Mutational analysis of a minibinder against a 4-vinyl reductase 4VR domain-containing protein

The starting design is a 72-residue helical minibinder that rests against a mostly helical surface of the target, a 4-vinyl reductase 4VR domain-containing protein from unclassified Theionarchaea. All structures and binding outcomes described here are computed predictions, not measurements.

Target sequence: MSADMNEPRIPSWLWRIVLKSSTDNIGERGTRTVLRRSGLEHYSGVTPKDDDTPSVSVNEFSQYILALFDIFGENGARPILLRAGKIGFTFAYDRMPPTIKVASKMLRILPEKKRVVTVVSEFSKAFNETLSTAGSVTEEEGKVVVEIPDCPHCRGFSTETPACYVEIGLLSQLIEAAVGSGYTVKETKCVATGDPVCRFEIEKSQS

Starting design: MSERREERAELAYEISLDIFRTVLEELREEGDEDDLREFKDYLKELRDVNRDERRYLRPFDELLDEFERDED

The two are predicted to dock like this:
């Protein structure tokens, strides 16, 4: 109990979306297997609340993701996690107060490049507040770069390739909403692969 | 629970002001004076419509004041 008070927790709406994305792809039996493998079997057959109530810890969330990779491989885990991220962004945005909707419309006054930098920076602020993280946003050589040293998606496990597909999905949907198609989001460093941060590079697609 | 809602509302408000500031800066640097004036007038209208919500009044006034000296 005291560990829960000191550790960031995933909002219940996001956890619910991850479980539903899992079940849609691998069935209830598959989801139960992943939950058991990650020590979360008490969520089997349970639909988390669709609200901001704290749910699994960041560490538990990462262990669920690890179990998805262990059981289904990258090819099985990737579509589940990407979809959860994209749905998660839309759900989070739709819950924001009306002032955000007004401000979002004003973003269209900005040139495309500034619009991307602005939305990524504001998203990073919200992400940091929600999950108590220290993510940063910079511009490098025509790219917008997000770095997250305490990324909740991959804490405490190892993989051969970057694994933070929920975050890629979130950022991809953010960019789609802001400027449409034409940008890619790639994770080029990952804590799970031994890097000190998770690094996401956002750049315009090659023609 | 109400603390989380208030915190979310405060975050959303801060994000909105950041966006409004960024747009004002763009219009001052790259837009014409008519576009900047129209956007300032829109923000003043938003302030007036929301004048009963105290959390909006002072930060809106501070933002508008910051950009008013460039027009005078």
């Amino acid at each position: 109990m005291s560990a829960d008070m000191n550790e960031p927790r995933i909002p219940s709406w996001l956890w619910r979306i991850v479980l539903k994305s899992s079940t849609d792809n691998i069935g209830e039996r598959g989801t139960r297997t992943v939950l058991r493998r990650s020590g979360l079997e008490h969520y089997s057959g349970v639909t988390p609340k669709d609200d901001d109530t704290p749910s699994v810890s960041v560490n538990e969330f990462s262990q669920y993701i690890l179990a998805l990779f262990d059981i289904f491989g990258e090819n099985g885990a990737r579509p589940i996690l990407l979809r959860a991220g994209k749905i998660g962004f839309t759900f989070a945005y739709d819950r924001m107060p009306p002032t955000i909707k007004v401000a979002s419309k004003m973003l269209r006054i900005l040139p495309e490049k500034k619009r991307v930098v602005t939305v990524v920076s504001e998203f990073s602020k919200a992400f940091n507040e929600t999950l108590s993280t220290a993510g940063s946003v910079t511009e490098e050589e025509g790219k917008v770069v997000v770095e997250i040293p305490d990324c909740p998606h991959c804490r405490g496990f190892s993989t051969e390739t970057p694994a933070c597909y929920v975050e890629i999905g979130l950022l991809s949907q953010l960019i789609e909403a802001a400027v449409g198609s034409g940008y890619t989001v790639k994770e080029t460093k990952c804590v799970a692969t031994g890097d000190p941060v998770c690094r996401f590079e956002i750049e315009k697609s090659q023609s | 629970m109400s603390e989380r809602r208030e915190e979310r509302a405060e975050l959303a408000y801060e994000i909105s002001l950041d966006i409004f500031r960024t747009v004002l800066e763009e219009l001052r640097e790259e837009g014409d004076e008519d576009d900047l004036r129209e956007f300032k007038d829109y923000l003043k209208e938003l302030r007036d419509v929301n004048r009963d919500e105290r959390r909006y009044l002072r930060p809106f006034d501070e933002l508008l004041d910051e950009f008013e000296r460039d027009e005078d």

Binder helix 1 supplies most of the interface, laying I15, I19, F20, V23 and L27 along a hydrophobic strip formed by target I100, A103, M106, L107, I109 and L110. Binder R8, D18 and E26 form salt bridges with target D52, K125 and K114, respectively. From helix 2, F39, Y42 and L46 cover target V102, M106 and I109. Below, residues belong to the binder unless assigned to the target.

1. The S16A variant is predicted to bind more strongly than the starting design and becomes the running best. In helix 1, S16 hydrogen-bonds to target T99, whereas alanine only grazes target T99 and A103. Elsewhere, E29, D35 and Y42 gain contacts with target K114, I109 and K105, respectively, while F20 leaves target A103. Removing the hydroxyl may let the binder settle more favorably on this largely nonpolar surface.

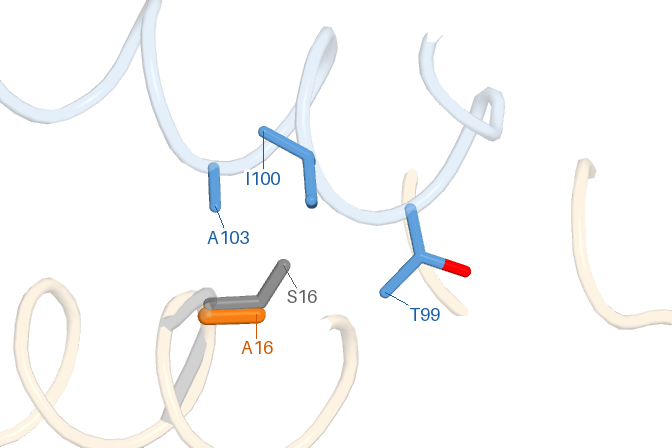
S16A with target T99, I100 and A103; close-ups show old side chains in gray, new ones in orange and target residues in blue. Only one of the repeated predictions is pictured each time, with dashes for its possible hydrogen bonds; the description keeps to bonds found in a majority of the models.

2. E7R+Y13R+Y42A+Y56D makes the design bind better in the model, and all four mutations are carried forward. In helix 1, R7 forms a salt bridge with target E129, which glutamate could not make, and R13 retains little of the tyrosine's contact with target T99. In helix 2, A42 keeps target M106 but gives up target K105 and I109. Loop position 56 has no stable contact in either form. No single mutation can be credited.

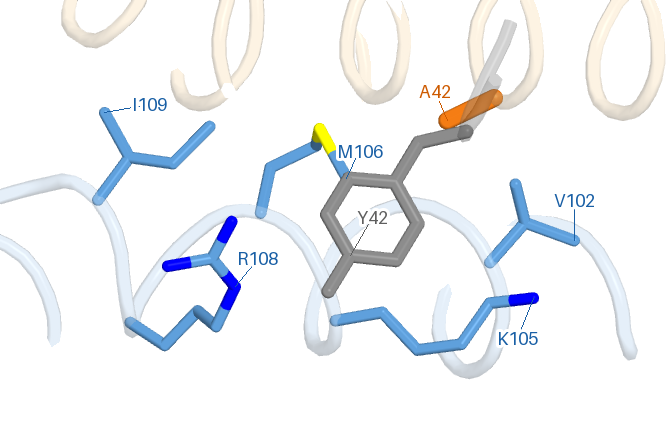
Y42A with target V102, K105, M106, R108 and I109.

3. If D18V+I19L+D35P+E53D is applied, binding is expected to fall sharply. V18 removes a like charge near target E122 but forfeits the salt bridge to target K125. L19 keeps target A103 while losing target L107 and E122, and D53 loses a faint contact with target P98 and T99. P35 still meets target I109, although proline may strain helix 2. The helix 1 losses plausibly contribute, and the variant is discarded.

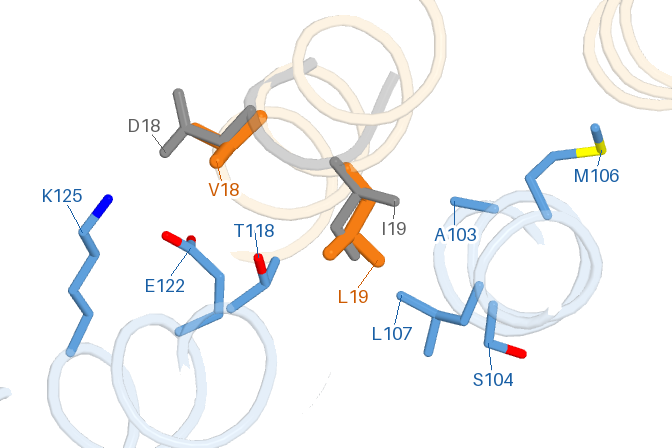
I19L and D18V with nearby target residues, including A103, L107, E122 and K125.

4. The L46A+V49S variant's affinity is estimated to be close to that of the running best, which is retained. Both helix 2 side chains shrink, loosening the contacts of position 46 with target T99 and V102 and of position 49 with target P98. E45 also loses its salt bridge to target K105. This edge of the interface appears to tolerate lighter packing.

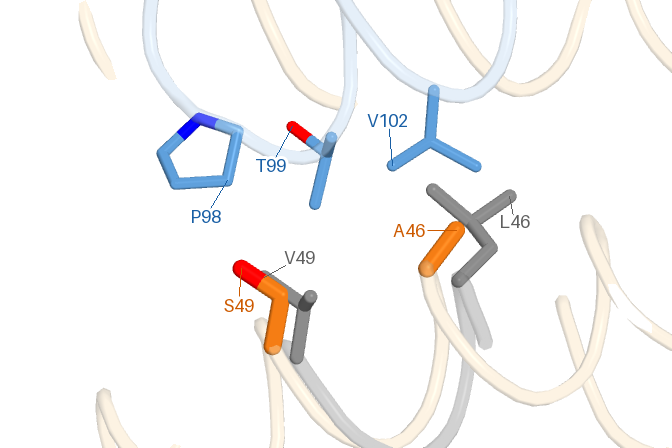
L46A and V49S with target P98, T99 and V102.

5. For predicted binding, A12F+E53Q is inconsequential, and it is not adopted. In helix 1, F12 keeps the alanine's contacts with target P97 and I100 and extends to target M96. Q53 only brushes target T99. There is evidently room for a ring at position 12, but the added contact brings no net gain here.

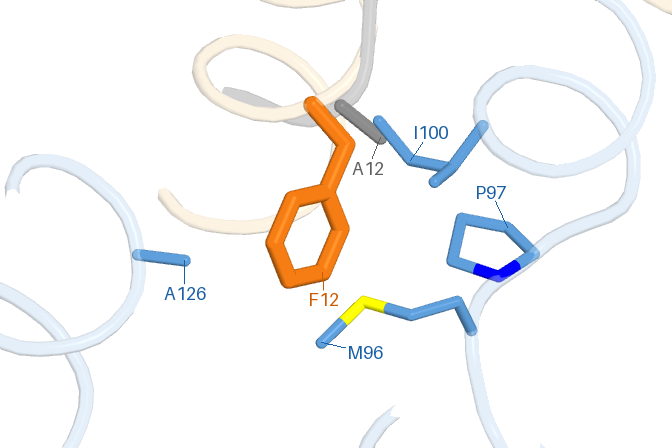
A12F with target M96, P97, I100 and A126.

6. Modelled binding under I15H+D18N is impaired, so the running best stands. Both new side chains hydrogen-bond to target E122, and H15 also reaches target K125 and A126. However, position 15 leaves target I100 and position 18 loses its salt bridge to target K125. The hydrogen bonds probably fail to repay the lost hydrophobic contact and charge pairing.

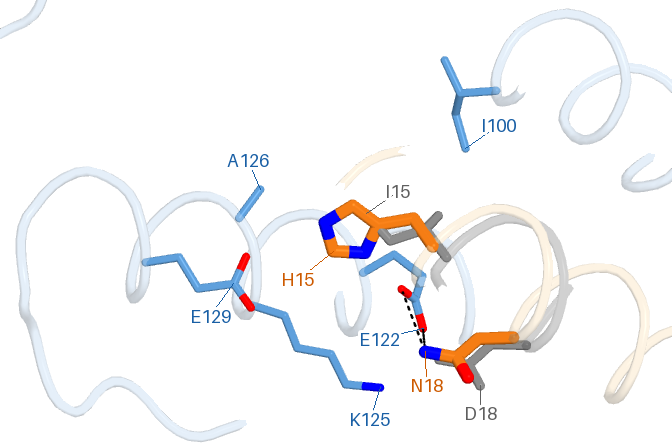
I15H and D18N with target I100, E122, K125, A126 and E129.

7. It seems from the prediction that the R7Q+A12E variant binds about as strongly as the running best, which stays in place. Q7 releases target E129, and R8 loses its salt bridge to target D52. E12 lies against target P97 and I100, as alanine does. These salt bridges appear dispensable, which cautions against attributing the gain in variant 2 to R7 alone.

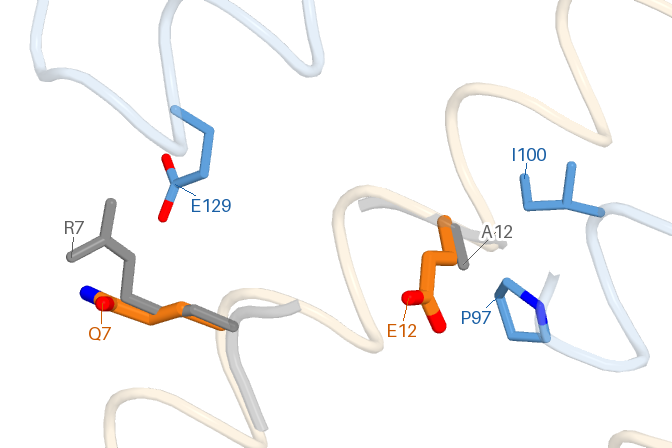
A12E and R7Q with target P97, I100 and E129.

8. F20Y makes the design bind worse in the model and is rejected. Either ring sits against target A103 and M106, so the contacts do not explain the difference. One possibility is that the added hydroxyl is costly to bury among nonpolar neighbors.

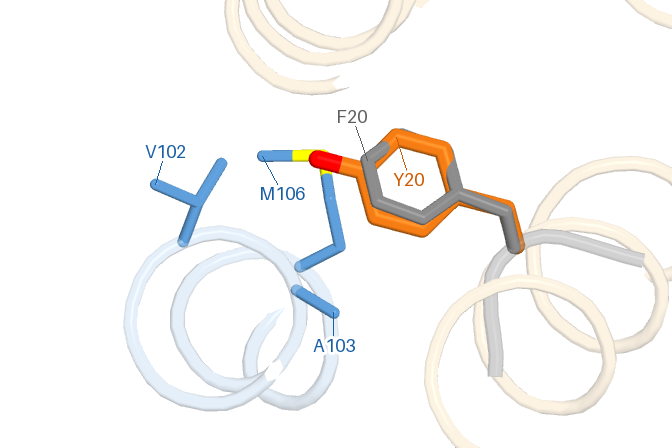
F20Y with target V102, A103 and M106.

9. If L46A+V49I is applied, predicted binding goes up, and this variant becomes the running best. As in variant 4, A46 largely withdraws from target T99 and V102, and E45 loses its bridge to target K105. I49, however, maintains the valine's contact with target P98. The two variants differ only at position 49, so isoleucine is preferred to serine there, probably because its larger nonpolar surface fits the proline ring.

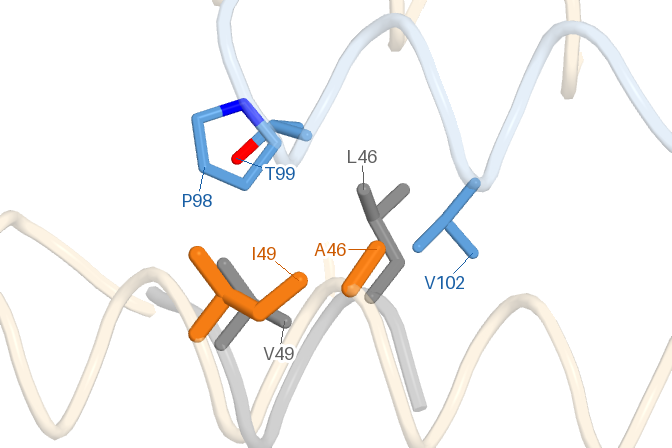
V49I and L46A with target P98, T99 and V102.

10. The R7E+A12E+L27F+E53D variant's affinity is estimated to be far lower than that of the running best, and it is dropped. E7 loses the salt bridge to target E129, and D53 its slight contact with target P98. E12 still meets target P97 and I100, and F27 target I109. Since variant 7 tolerates both A12E and loss of that bridge, likelier causes are the accumulated negative charge, a poorly fitting ring at position 27 or the shorter side chain at 53.

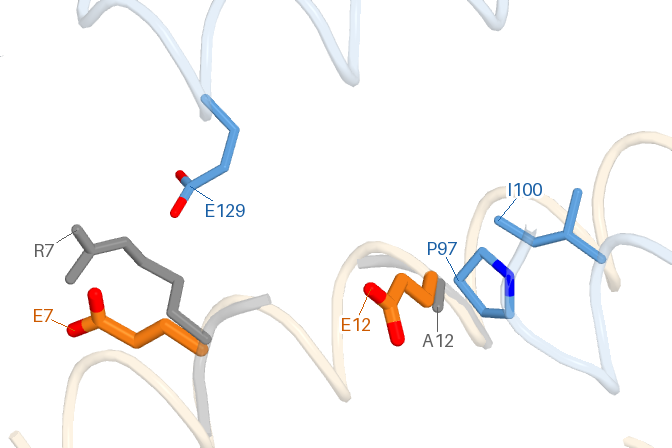
A12E and R7E with target P97, I100 and E129.

11. For computed binding, F60Q is harmful, and F60 is kept. This helix 3 phenylalanine only skims target T99, and glutamine makes no lasting contact. N50 also loses its hydrogen bond to target T99, although I49 now touches that threonine. F60 may act indirectly, supporting the binder's core and positioning helix 2.

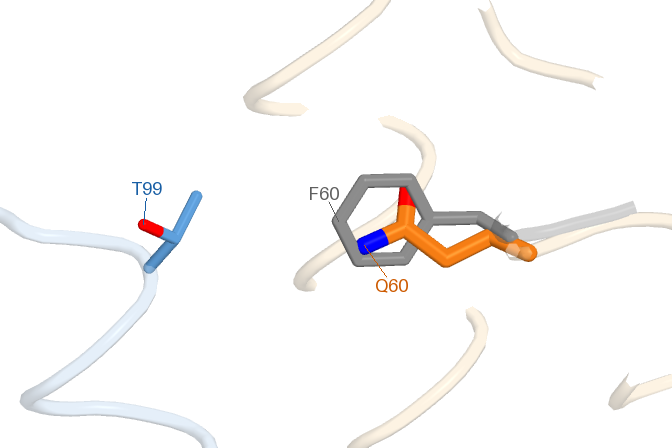
F60Q with target T99.

12. Predicted binding under D48R is preserved, and the running best is unchanged. Neither side chain at this helix 2 position engages the target steadily, which probably explains why reversing the charge matters little.

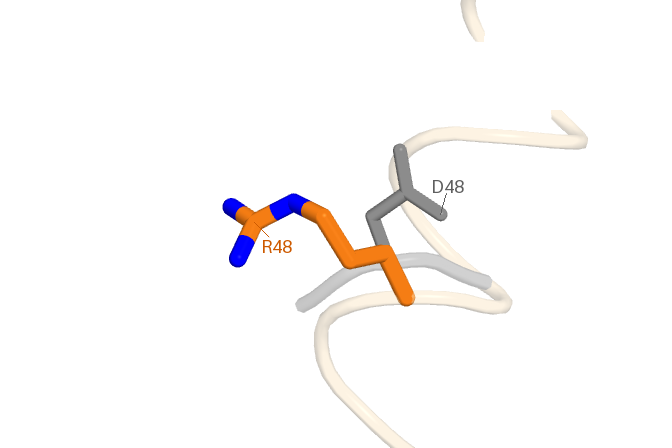
D48R, with no target residue near enough to be drawn.

13. The L27G+A42K+N50Y+E53L variant is predicted to bind far less strongly than the running best and is discarded. It cannot be placed reliably on the target, so its contacts are unknown. In the running best, L27 meets target I109, A42 meets target M106, N50 hydrogen-bonds to target T99, and E53 grazes target P98. Glycine could remove packing and weaken helix 1, and K42 could be repelled by target K105, but neither effect is isolated.

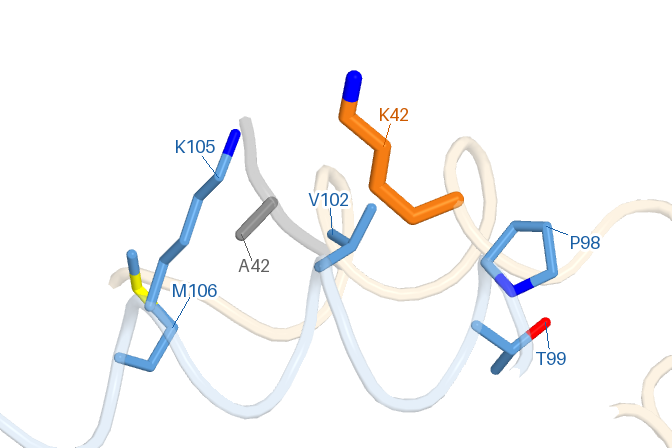
A42K, with the variant superimposed on the earlier design's pose, beside target P98, T99, V102, K105 and M106.

14. I15V+A16E+F20Y+E26R makes the design bind far worse in the model and is not kept. The shorter V15 loses target I100, while E16 hydrogen-bonds to target T99, as the original serine does. Y20, already unfavorable alone, stays against target A103. R26 remains beside target L110 and P111 but loses the salt bridge to target K114, bringing positive charge toward that lysine. Several penalties probably add together.

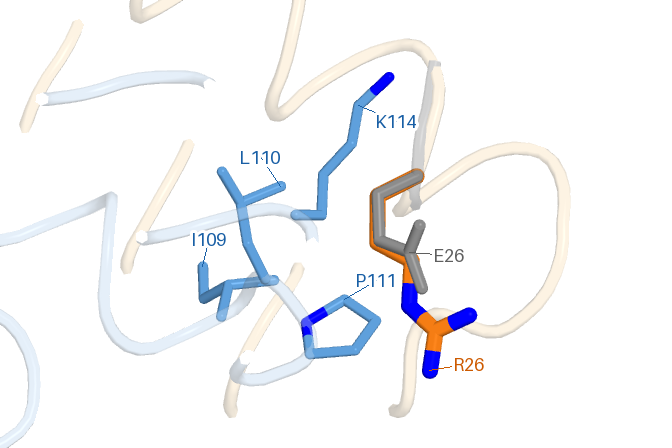
E26R with target I109, L110, P111 and K114.

15. If R7M+L27A+D35E+F39Y is applied, binding is expected to drop steeply, so the running best is retained. M7 loses the bridge to target E129. A27 no longer reaches target I109, and neither does V23. In helix 2, E35 keeps its contact with target I109, and Y39 gains one while staying on target M106. Helix 1's lost grip on that isoleucine is a plausible cause, though the other mutations may contribute.

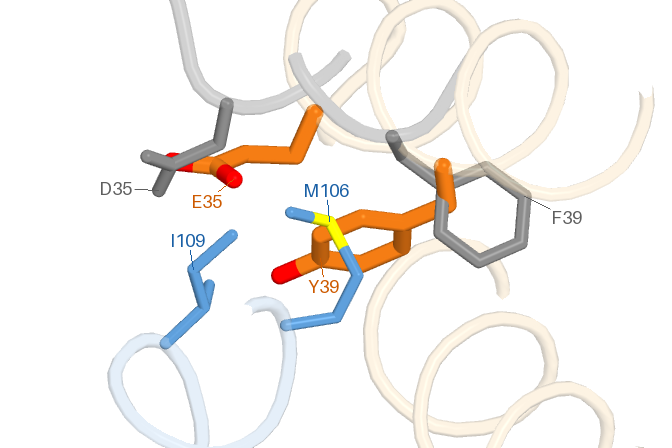
F39Y and D35E with target M106 and I109.

The best design overall is variant 9, which carries E7R+Y13R+S16A+Y42A+L46A+V49I+Y56D. It is predicted to bind far better than the starting design, and its interface is modelled with confidence.

Final design: MSERRERRAELAREIALDIFRTVLEELREEGDEDDLREFKDALKEARDINRDERRDLRPFDELLDEFERDED

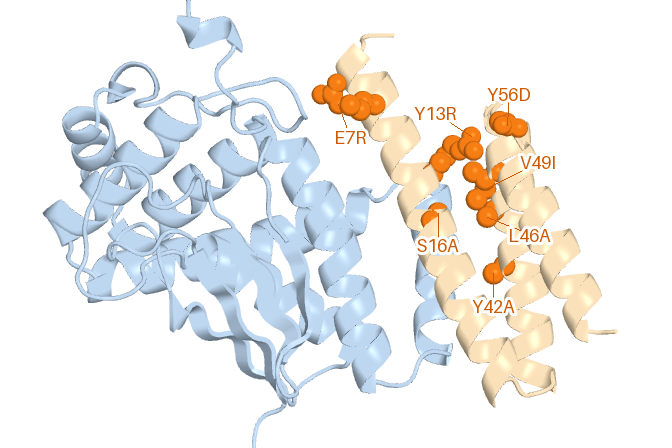
The final complex, with the target in pale blue, the binder in pale orange and side chains that differ from the start as orange spheres.

For this target, the predictions favor a helix that presents I15, I19, F20, V23 and L27 to the hydrophobic strip from target I100 to L110, flanked by acidic D18 and E26 that pair with target K125 and K114. Of these, only F20 is tested alone; support for the others comes from contacts and combined mutations. The predictions also favor a small nonpolar residue at 16, isoleucine at 49 against target P98, and phenylalanine at 60, which may sustain the hydrogen bond from N50 to target T99. Alanine suffices at 42 and 46, and positions 7, 12 and 48 accept some variation. They disfavor tyrosine at 20, glutamine at 60, and combinations that replace L27, remove the acid at 18 or 26, or trade hydrophobic packing along helix 1 for new hydrogen bonds.